The target was a universal stress protein from Hyphomicrobiales.

Target sequence: MQRTMLATDFSERSDRALRRAVILTRQQGAALEIVHVVDDDRPRRLVDHEVNDARQLLAELGRSLKDLDGIACATGVLLDDPFAGIVKTAAKASPDLLVIGPHRRQILRDDFVGTTAERTI

Starting minibinder: HSENYKVDTEIFVKIDDSYLIFEFYKDEPLSSKAYLMLPNGEFKEIEFSEEEKKELQKKYLGL

Here is the predicted structure of the unmutated complex.
């Protein structure tokens, strides 16, 4: 079974990324997992509050996906630096597809320097 | 609006120990750019033709 992971920050752009992930999940008959990374380099009480809020938002999203799209999904909240957290989670879970909204991804792309190459995959 | 706002979604496809990355603009069904992320974390931008992007997208995403 194909596994699709979405990393969301609950922004409008992440919601658009979610819609693409739903389409792919349906087309492929995949399992969907939705994760949110809470930045834990802050006071613990603030982090704990955000974790609780994120869990509630993910639960609501999961119910909406089941009710409106017929998709059951797993959800998770992670504590890490958002960039590192997404990379580490993808490395551990090894999803077949990882879908990300653009806000954090633009920063990720700009942090790397690559050589232009042409190849067939 | 700026070029940065146009990118809506990135989709990473795991291929062996690497990732093939597709970027999508808002409401566009075809990806705008494709990259390869190597196991060591290095990105290589791949200059695919539009036809090659269509074929890769269809092959790996079914889109």
């Amino acid at each position: 079974m194909q596994r699709t992971m979405l990393a969301t920050d609950f922004s409008e752009r992440s919601d658009r990324a979610l819609r693409r992930a739903v389409i792919l999940t349906r087309q492929q008959g995949a399992a969907l997992e939705i994760v949110h990374v809470v930045d834990d380099d802050r006071p613990r009480r603030l982090v704990d509050h955000e974790v609780n809020d994120a869990r509630q938002l993910l639960a609501e999203l999961g119910r909406s996906l089941k009710d409106l799209d017929g998709i059951a999904c797993a959800t998770g909240v992670l504590l890490d630096d958002p960039f590192a957290g997404i990379v580490k989670t993808a490395a551990k879970a090894s999803p077949d597809l990882l879908v990300i909204g653009p806000h954090r991804r633009q920063i990720l792309r700009d942090d790397f320097v690559g050589t232009t190459a042409e190849r067939t995959i | 609006h700026s070029e940065n706002y146009k990118v809506d979604t990135e989709i990473f496809v795991k291929i062996d120990d690497s990732y093939l990355i597709f970027e999508f603009y808002k409401d566009e069904p075809l990806s705008s750019k494709a990259y390869l992320m190597l196991p060591n974390g290095e990105f290589k931008e791949i200059e695919f033709s539009e036809e090659e992007k269509k074929e890769l997208q269809k092959k790996y995403l079914g889109l």

All structures and outcomes here came from computational prediction, and none was measured in an assay.

Round 1 combined Y19L and G41I, at binder strand positions that had only grazed target Ala90 and Phe112, respectively. With the starting design as the reference, the predicted binding outcome was a wash. The pose shifted, and binder Leu19 packed against target Phe112 and Val113, while Ile41 found no stable partner. Contacts lost by binder Val13 and Leu61 may have offset the new packing.

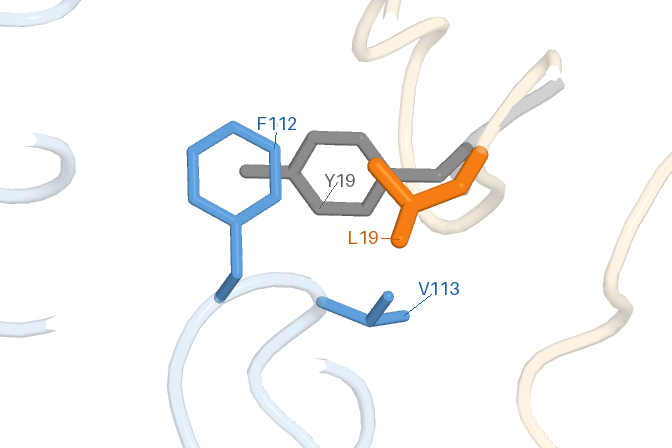
Y19L near target Phe112 and Val113, with the old binder overlaid on the new pose (old side chain gray, new orange, target residues blue). The close-ups each come from a single predicted structure, whose polar contacts are dashed; the text counts only contacts that most of the models share.

Round 2 introduced F24L and F43M, replacing binder strand residues that lay against target Arg20 and Phe112, respectively. Predicted affinity fell. Both new side chains kept those partners, but the binder moved and its Tyr25 and Glu28 lost backbone hydrogen bonds to target Arg20. The smaller Leu or more flexible Met may have held the pose less well.

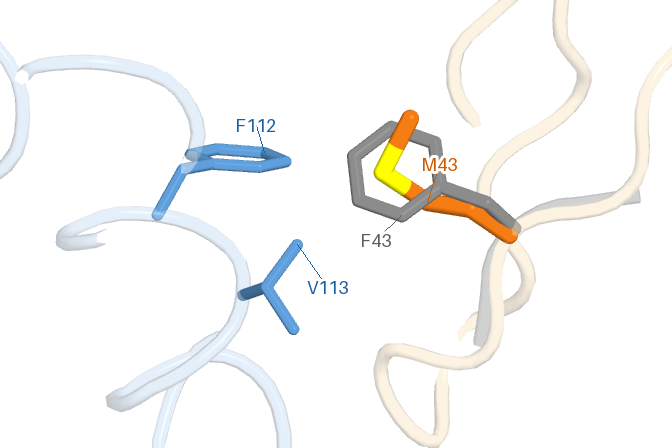
F43M near target Phe112 and Val113, with the old binder overlaid on the new pose.

Round 3 paired T9I with E45P. Thr9, in the binder's first strand, rested on target Ala17 and Arg20, while Glu45, in the fourth, brushed target Thr116. The variant was predicted to bind better and became the reference. In a shifted pose, binder Ile9 also reached target Arg16, and binder Glu10 and Tyr19 gained hydrogen bonds to target His103 and the Pro95 backbone. A nonpolar side chain plausibly suited Ala17 and the arginines' hydrocarbon stems, although Pro45, without a steady contact, could also have contributed.

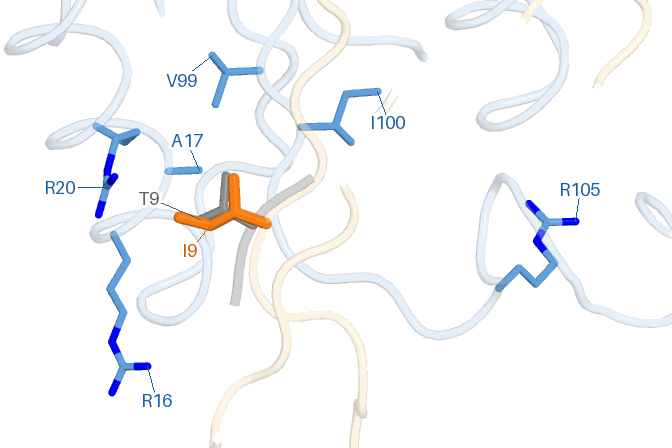
T9I beside target Arg16, Ala17 and Arg20.

Round 4 tested I9M, where binder Ile9 touched the target helix at Arg16, Ala17 and Arg20. This replacement alone was predicted to tighten binding, and it was carried forward. Met9 kept those contacts and extended to target Val99, probably because its long, unbranched chain could thread between helix and strand. Binder Asp8 also gained a salt bridge to target Arg13, and binder Phe24 and Tyr25 engaged target Arg16.

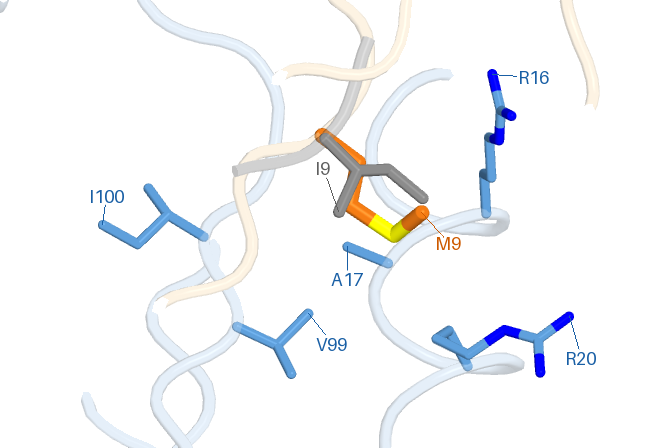
I9M among target Arg16, Ala17, Arg20 and Val99.

Round 5 combined M9I with Y35K. Binder Met9 spanned the target helix and Val99, and Tyr35, in the third strand, leaned on target Phe112. Modelled binding weakened relative to the reference. The pose moved, the contacts gained in round 4 disappeared, and binder Lys35 had no lasting partner. Reversing I9M probably accounted for some of the loss, leaving the cost of Y35K unresolved.

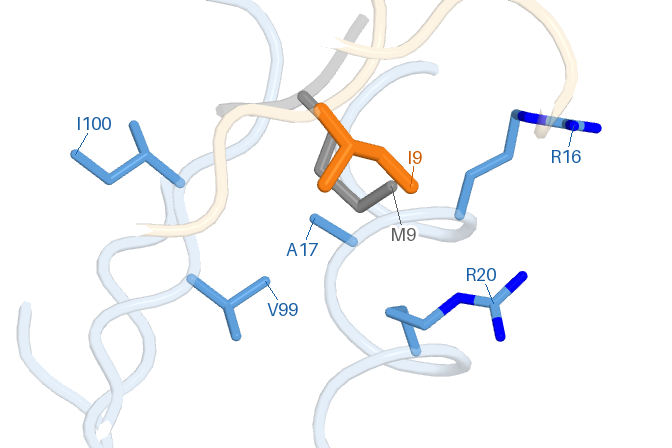
M9I near target Arg16, Ala17, Arg20 and Val99.

Round 6 made I11V and S18K. Binder Ile11, in the first strand, contacted target Arg20, Leu97 and Val99, whereas Ser18 had no regular partner. The pair had little effect on predicted binding and was not kept. Binder Val11 lost target Arg20 but retained both hydrophobic partners, which may have been sufficient. Lys18 stayed out of the interface.

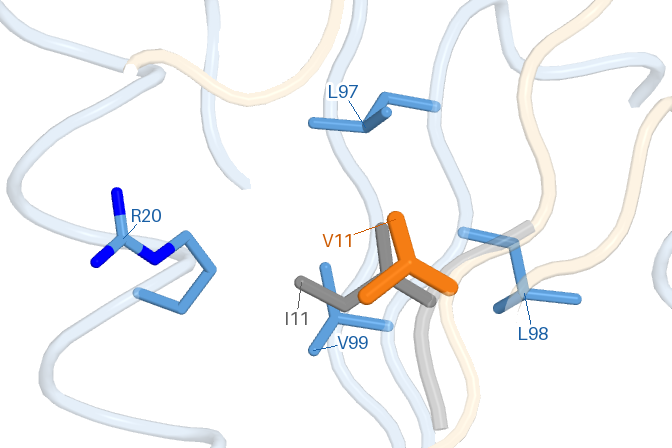
I11V beside target Arg20, Leu97 and Val99.

Round 7 introduced N4D in the binder's N-terminal loop and K53M in its helix, neither position being in steady contact with the target. The predicted outcome was a gain, and this variant became the reference. Binder Asp4 only skimmed target Arg104, Met53 made no stable contact, and binder Asp8 lost its salt bridge to target Arg13. The contacts did not explain the gain, though a more negative binder might suit this arginine-rich surface.

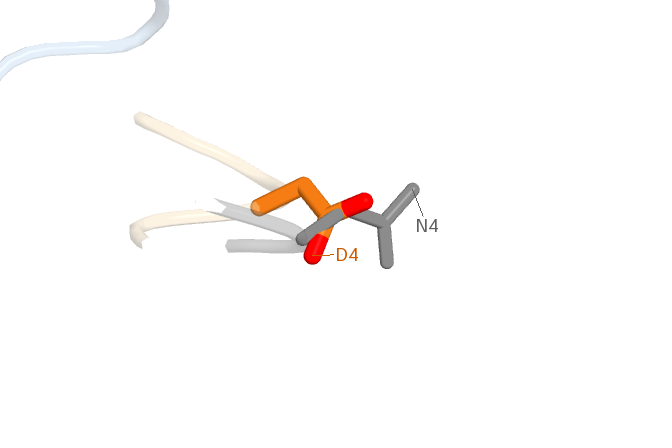
N4D, with no target residue close enough to be drawn.

Round 8 combined S2H and D8W. Binder Ser2 had no steady contact, while Asp8, in the first strand, packed against target Arg16 and formed a salt bridge with it. Computed affinity dropped sharply. Binder Trp8 still touched Arg16 but could not pair with its charge, and binder Ile11 and Val13 lost packing on target Val99 and Leu97. His2 remained unengaged, so D8W was the likelier cause, although it was not tested alone.

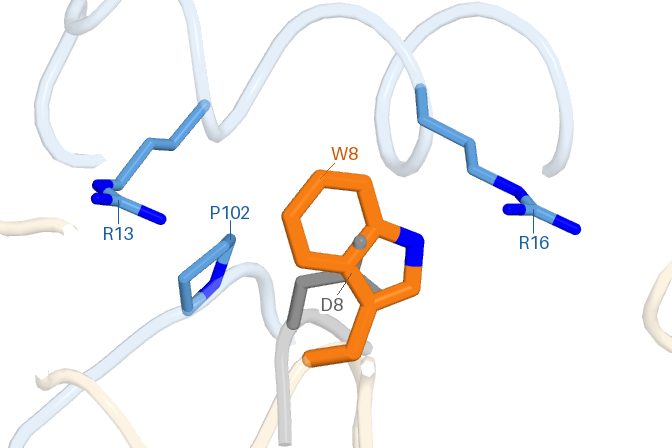
D8W near target Arg13, Arg16 and Pro102.

Round 9 tested L63M at the binder's C-terminus, where Leu63 rested against target Arg20. The variant offered neither gain nor loss in predicted binding, and the reference stood. Met63 made the same contact, suggesting that either nonpolar chain could cover the arginine's stem.

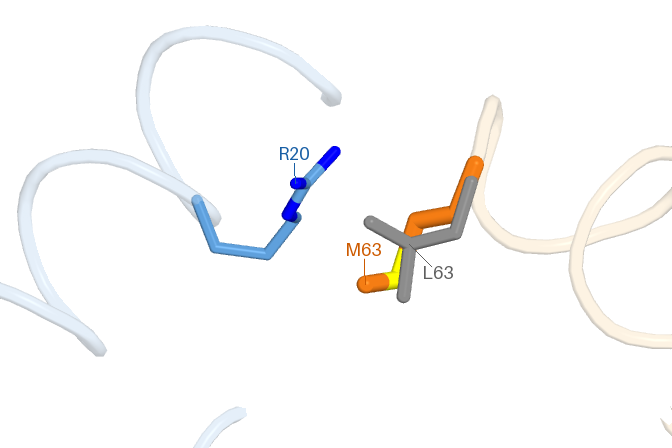
L63M beside target Arg20.

Round 10 paired M9R with K44I. Binder Met9 sat among target Arg16, Ala17, Arg20 and Val99, while Lys44, in the fourth strand, had no consistent partner. The variant was expected to bind far less tightly than the reference. Binder Arg9 lost the methionine's packing and placed a positive charge near target Arg16 and Arg20, and the pose shifted. Repulsion was the probable cause, although an indirect effect of Ile44, still outside the interface, could not be excluded.

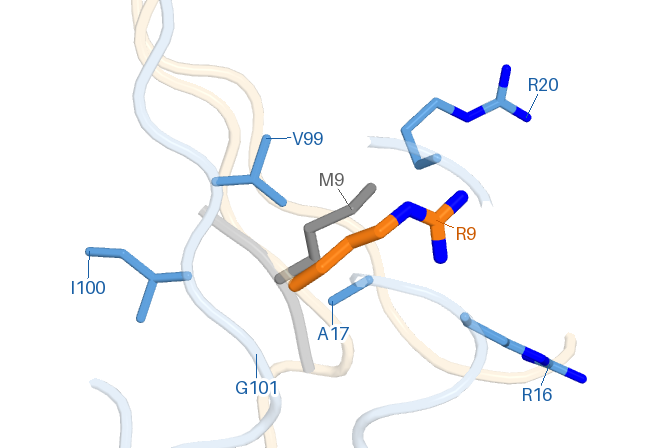
M9R near target Arg16, Ala17, Arg20 and Val99.

Round 11 tested M9F, again replacing the binder methionine that linked the target helix to Val99. Modelled binding was greatly weakened. Phe9 touched target Arg16, Ala17 and Arg20 but missed Val99, and binder Tyr5, Tyr19 and Phe24 lost packing. Hydrophobicity alone appeared insufficient, perhaps because a rigid ring could not follow the methionine's path.

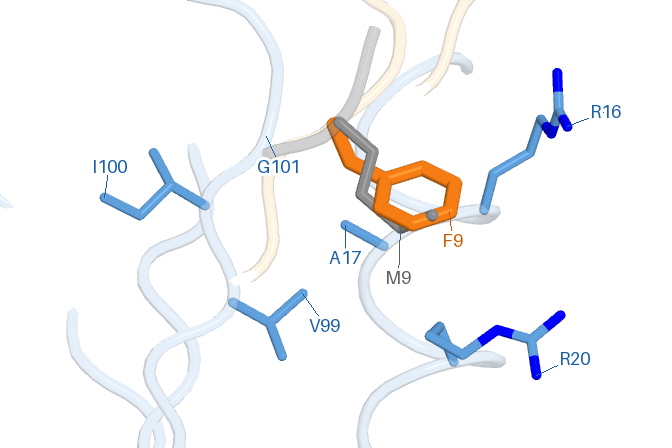
M9F among target Arg16, Ala17, Arg20 and Val99.

Round 12 made Y19F in the binder's second strand, where Tyr19 packed on target Pro95 and hydrogen-bonded to its backbone. The replacement left predicted binding essentially unchanged and was not retained. Binder Phe19 settled against target Ala90, while binder Lys14 gained packing on target Ser94 and Pro95, possibly compensating for the missing hydroxyl.

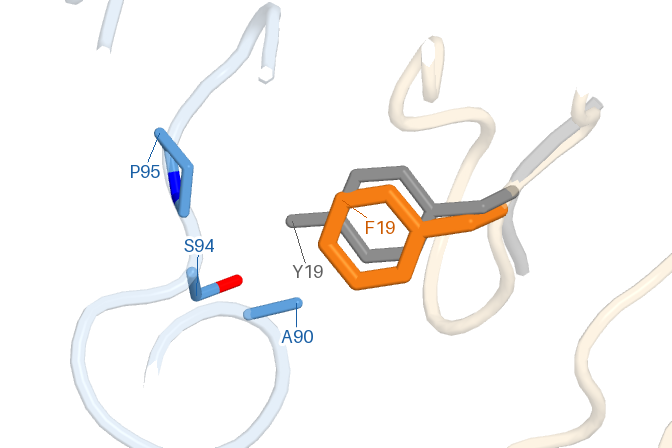
Y19F near target Ala90, Ser94 and Pro95.

Round 13 introduced S2W at a binder loop position with no stable target contact. Against the reference, which stayed in place, the predicted outcome was about even. Trp2 also remained unengaged. Binder Asp8 and Glu10 gained salt bridges to target Arg13 and Arg105, while binder Tyr5 left Arg13, with no evident net benefit.

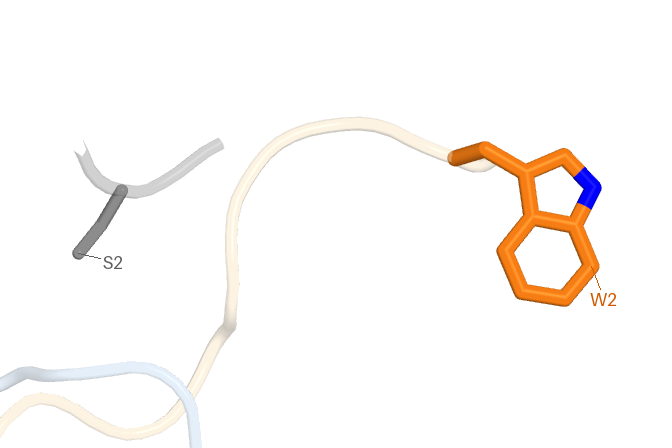
S2W, with the old binder overlaid on the new pose and no target residue close enough to be drawn.

Round 14 combined K14I and Y60T. Binder Lys14, in the first strand, hydrogen-bonded to target Ser94 and both packed and paired backbones with Asp96. Tyr60, in the binder helix, grazed target Leu24 and Gln28. Predicted affinity fell steeply. Binder Ile14 kept the Asp96 contacts but lost the Ser94 bond, Thr60 brushed only Gln28, and binder Leu61 lost its backbone bond to target Arg20. Removing a polar, positive side chain beside Asp96 may have been costly, but the replacements were not separated.

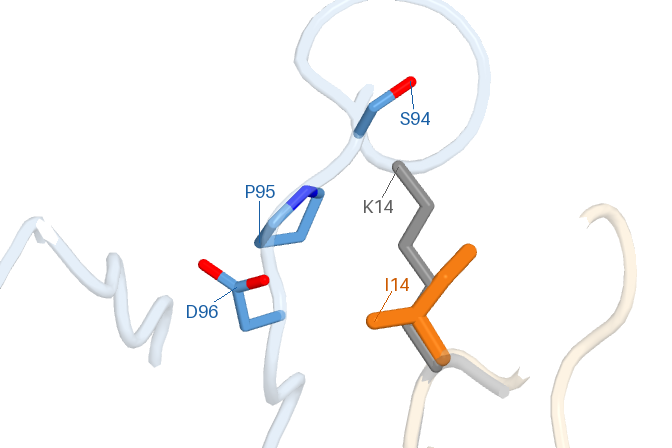
K14I beside target Ser94, Pro95 and Asp96.

Round 15 made V7D and F12M. Binder Val7, in a loop, lightly touched target Pro102 and Gln106, while Phe12 paired backbones with target Leu98 and packed on Leu98 and Ile100. The variant was predicted to bind much worse. In a shifted pose, binder Met12 kept Leu98 but exchanged Ile100 for Phe112, Asp7 had no steady partner, and binder Ile11 and Val13 lost packing. The ring may have anchored the strand, though V7D could share responsibility.

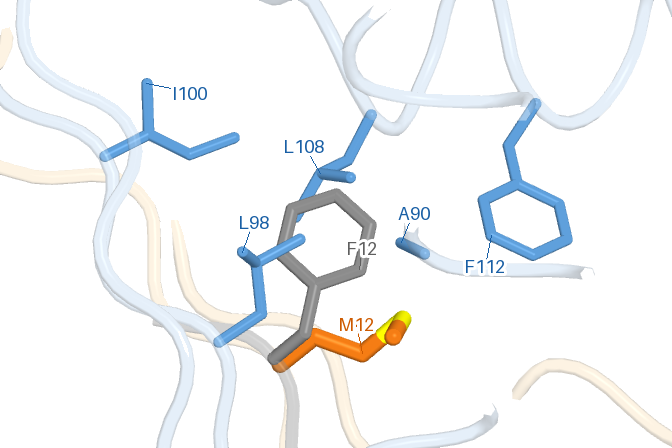
F12M near target Leu98, Ile100 and Phe112.

Round 16 paired M9L with Y25F. Binder Met9 contacted target Arg16, Ala17, Arg20 and Val99, and Tyr25, in the second strand, made a backbone hydrogen bond to Arg16. The variant was expected to bind less tightly than the reference. The pose changed, binder Leu9 retained only Arg16 and Ala17, and Phe25 lost the hydrogen bond and lay against target Arg109. Leucine's shorter reach offered one explanation, but Y25F may also have mattered.

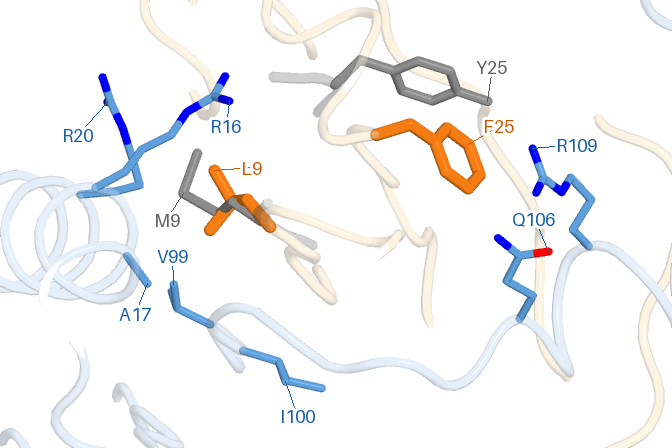
M9L and Y25F near target Arg16, Ala17, Arg20, Val99 and Arg109.

The best design overall was the round 7 variant, carrying N4D, T9M, E45P and K53M. It was predicted to bind far better than the starting design, with a confidently modelled interface.

Final minibinder: HSEDYKVDMEIFVKIDDSYLIFEFYKDEPLSSKAYLMLPNGEFKPIEFSEEEMKELQKKYLGL

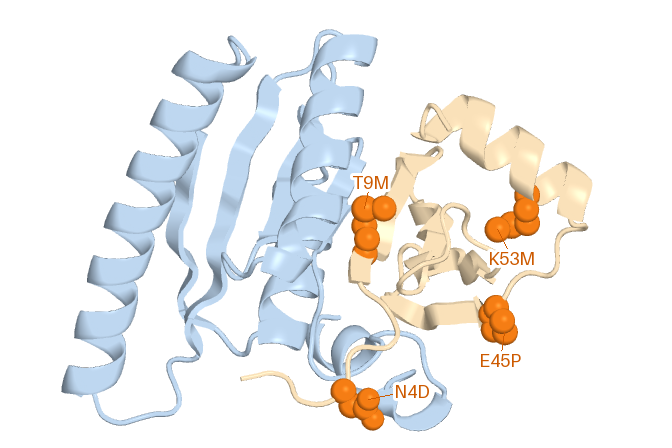
The final complex, with the target in pale blue, the binder in pale orange and side chains that differ from the start as orange spheres.

The predictions favored a binder strand that paired with the target's edge strand, joining the backbones of binder Glu10, Phe12 and Lys14 to target Ile100, Leu98 and Asp96. Position 9 gave the clearest preference: a long, flexible, nonpolar methionine, the only residue tried there that reached target Val99. Binder positions 11 and 13 supplied aliphatic packing on target Val99 and Leu97, with Ile or Val tolerated at 11. Evidence from paired replacements also favored an acid at 8 beside target Arg16, an aromatic ring at 12 over target Leu98 and Ile100, and lysine at 14 near target Ser94 and Asp96.

Around this strand, the favored design kept Phe24 against target Arg16, and Tyr35 and Phe43 against target Leu108. Binder positions 2, 19 and 63 tolerated the single replacements tried. The predictions argued against a rigid ring or branched side chain in place of binder Met9 and, with less certainty, against positive charge there or loss of the charged residues at 8 and 14.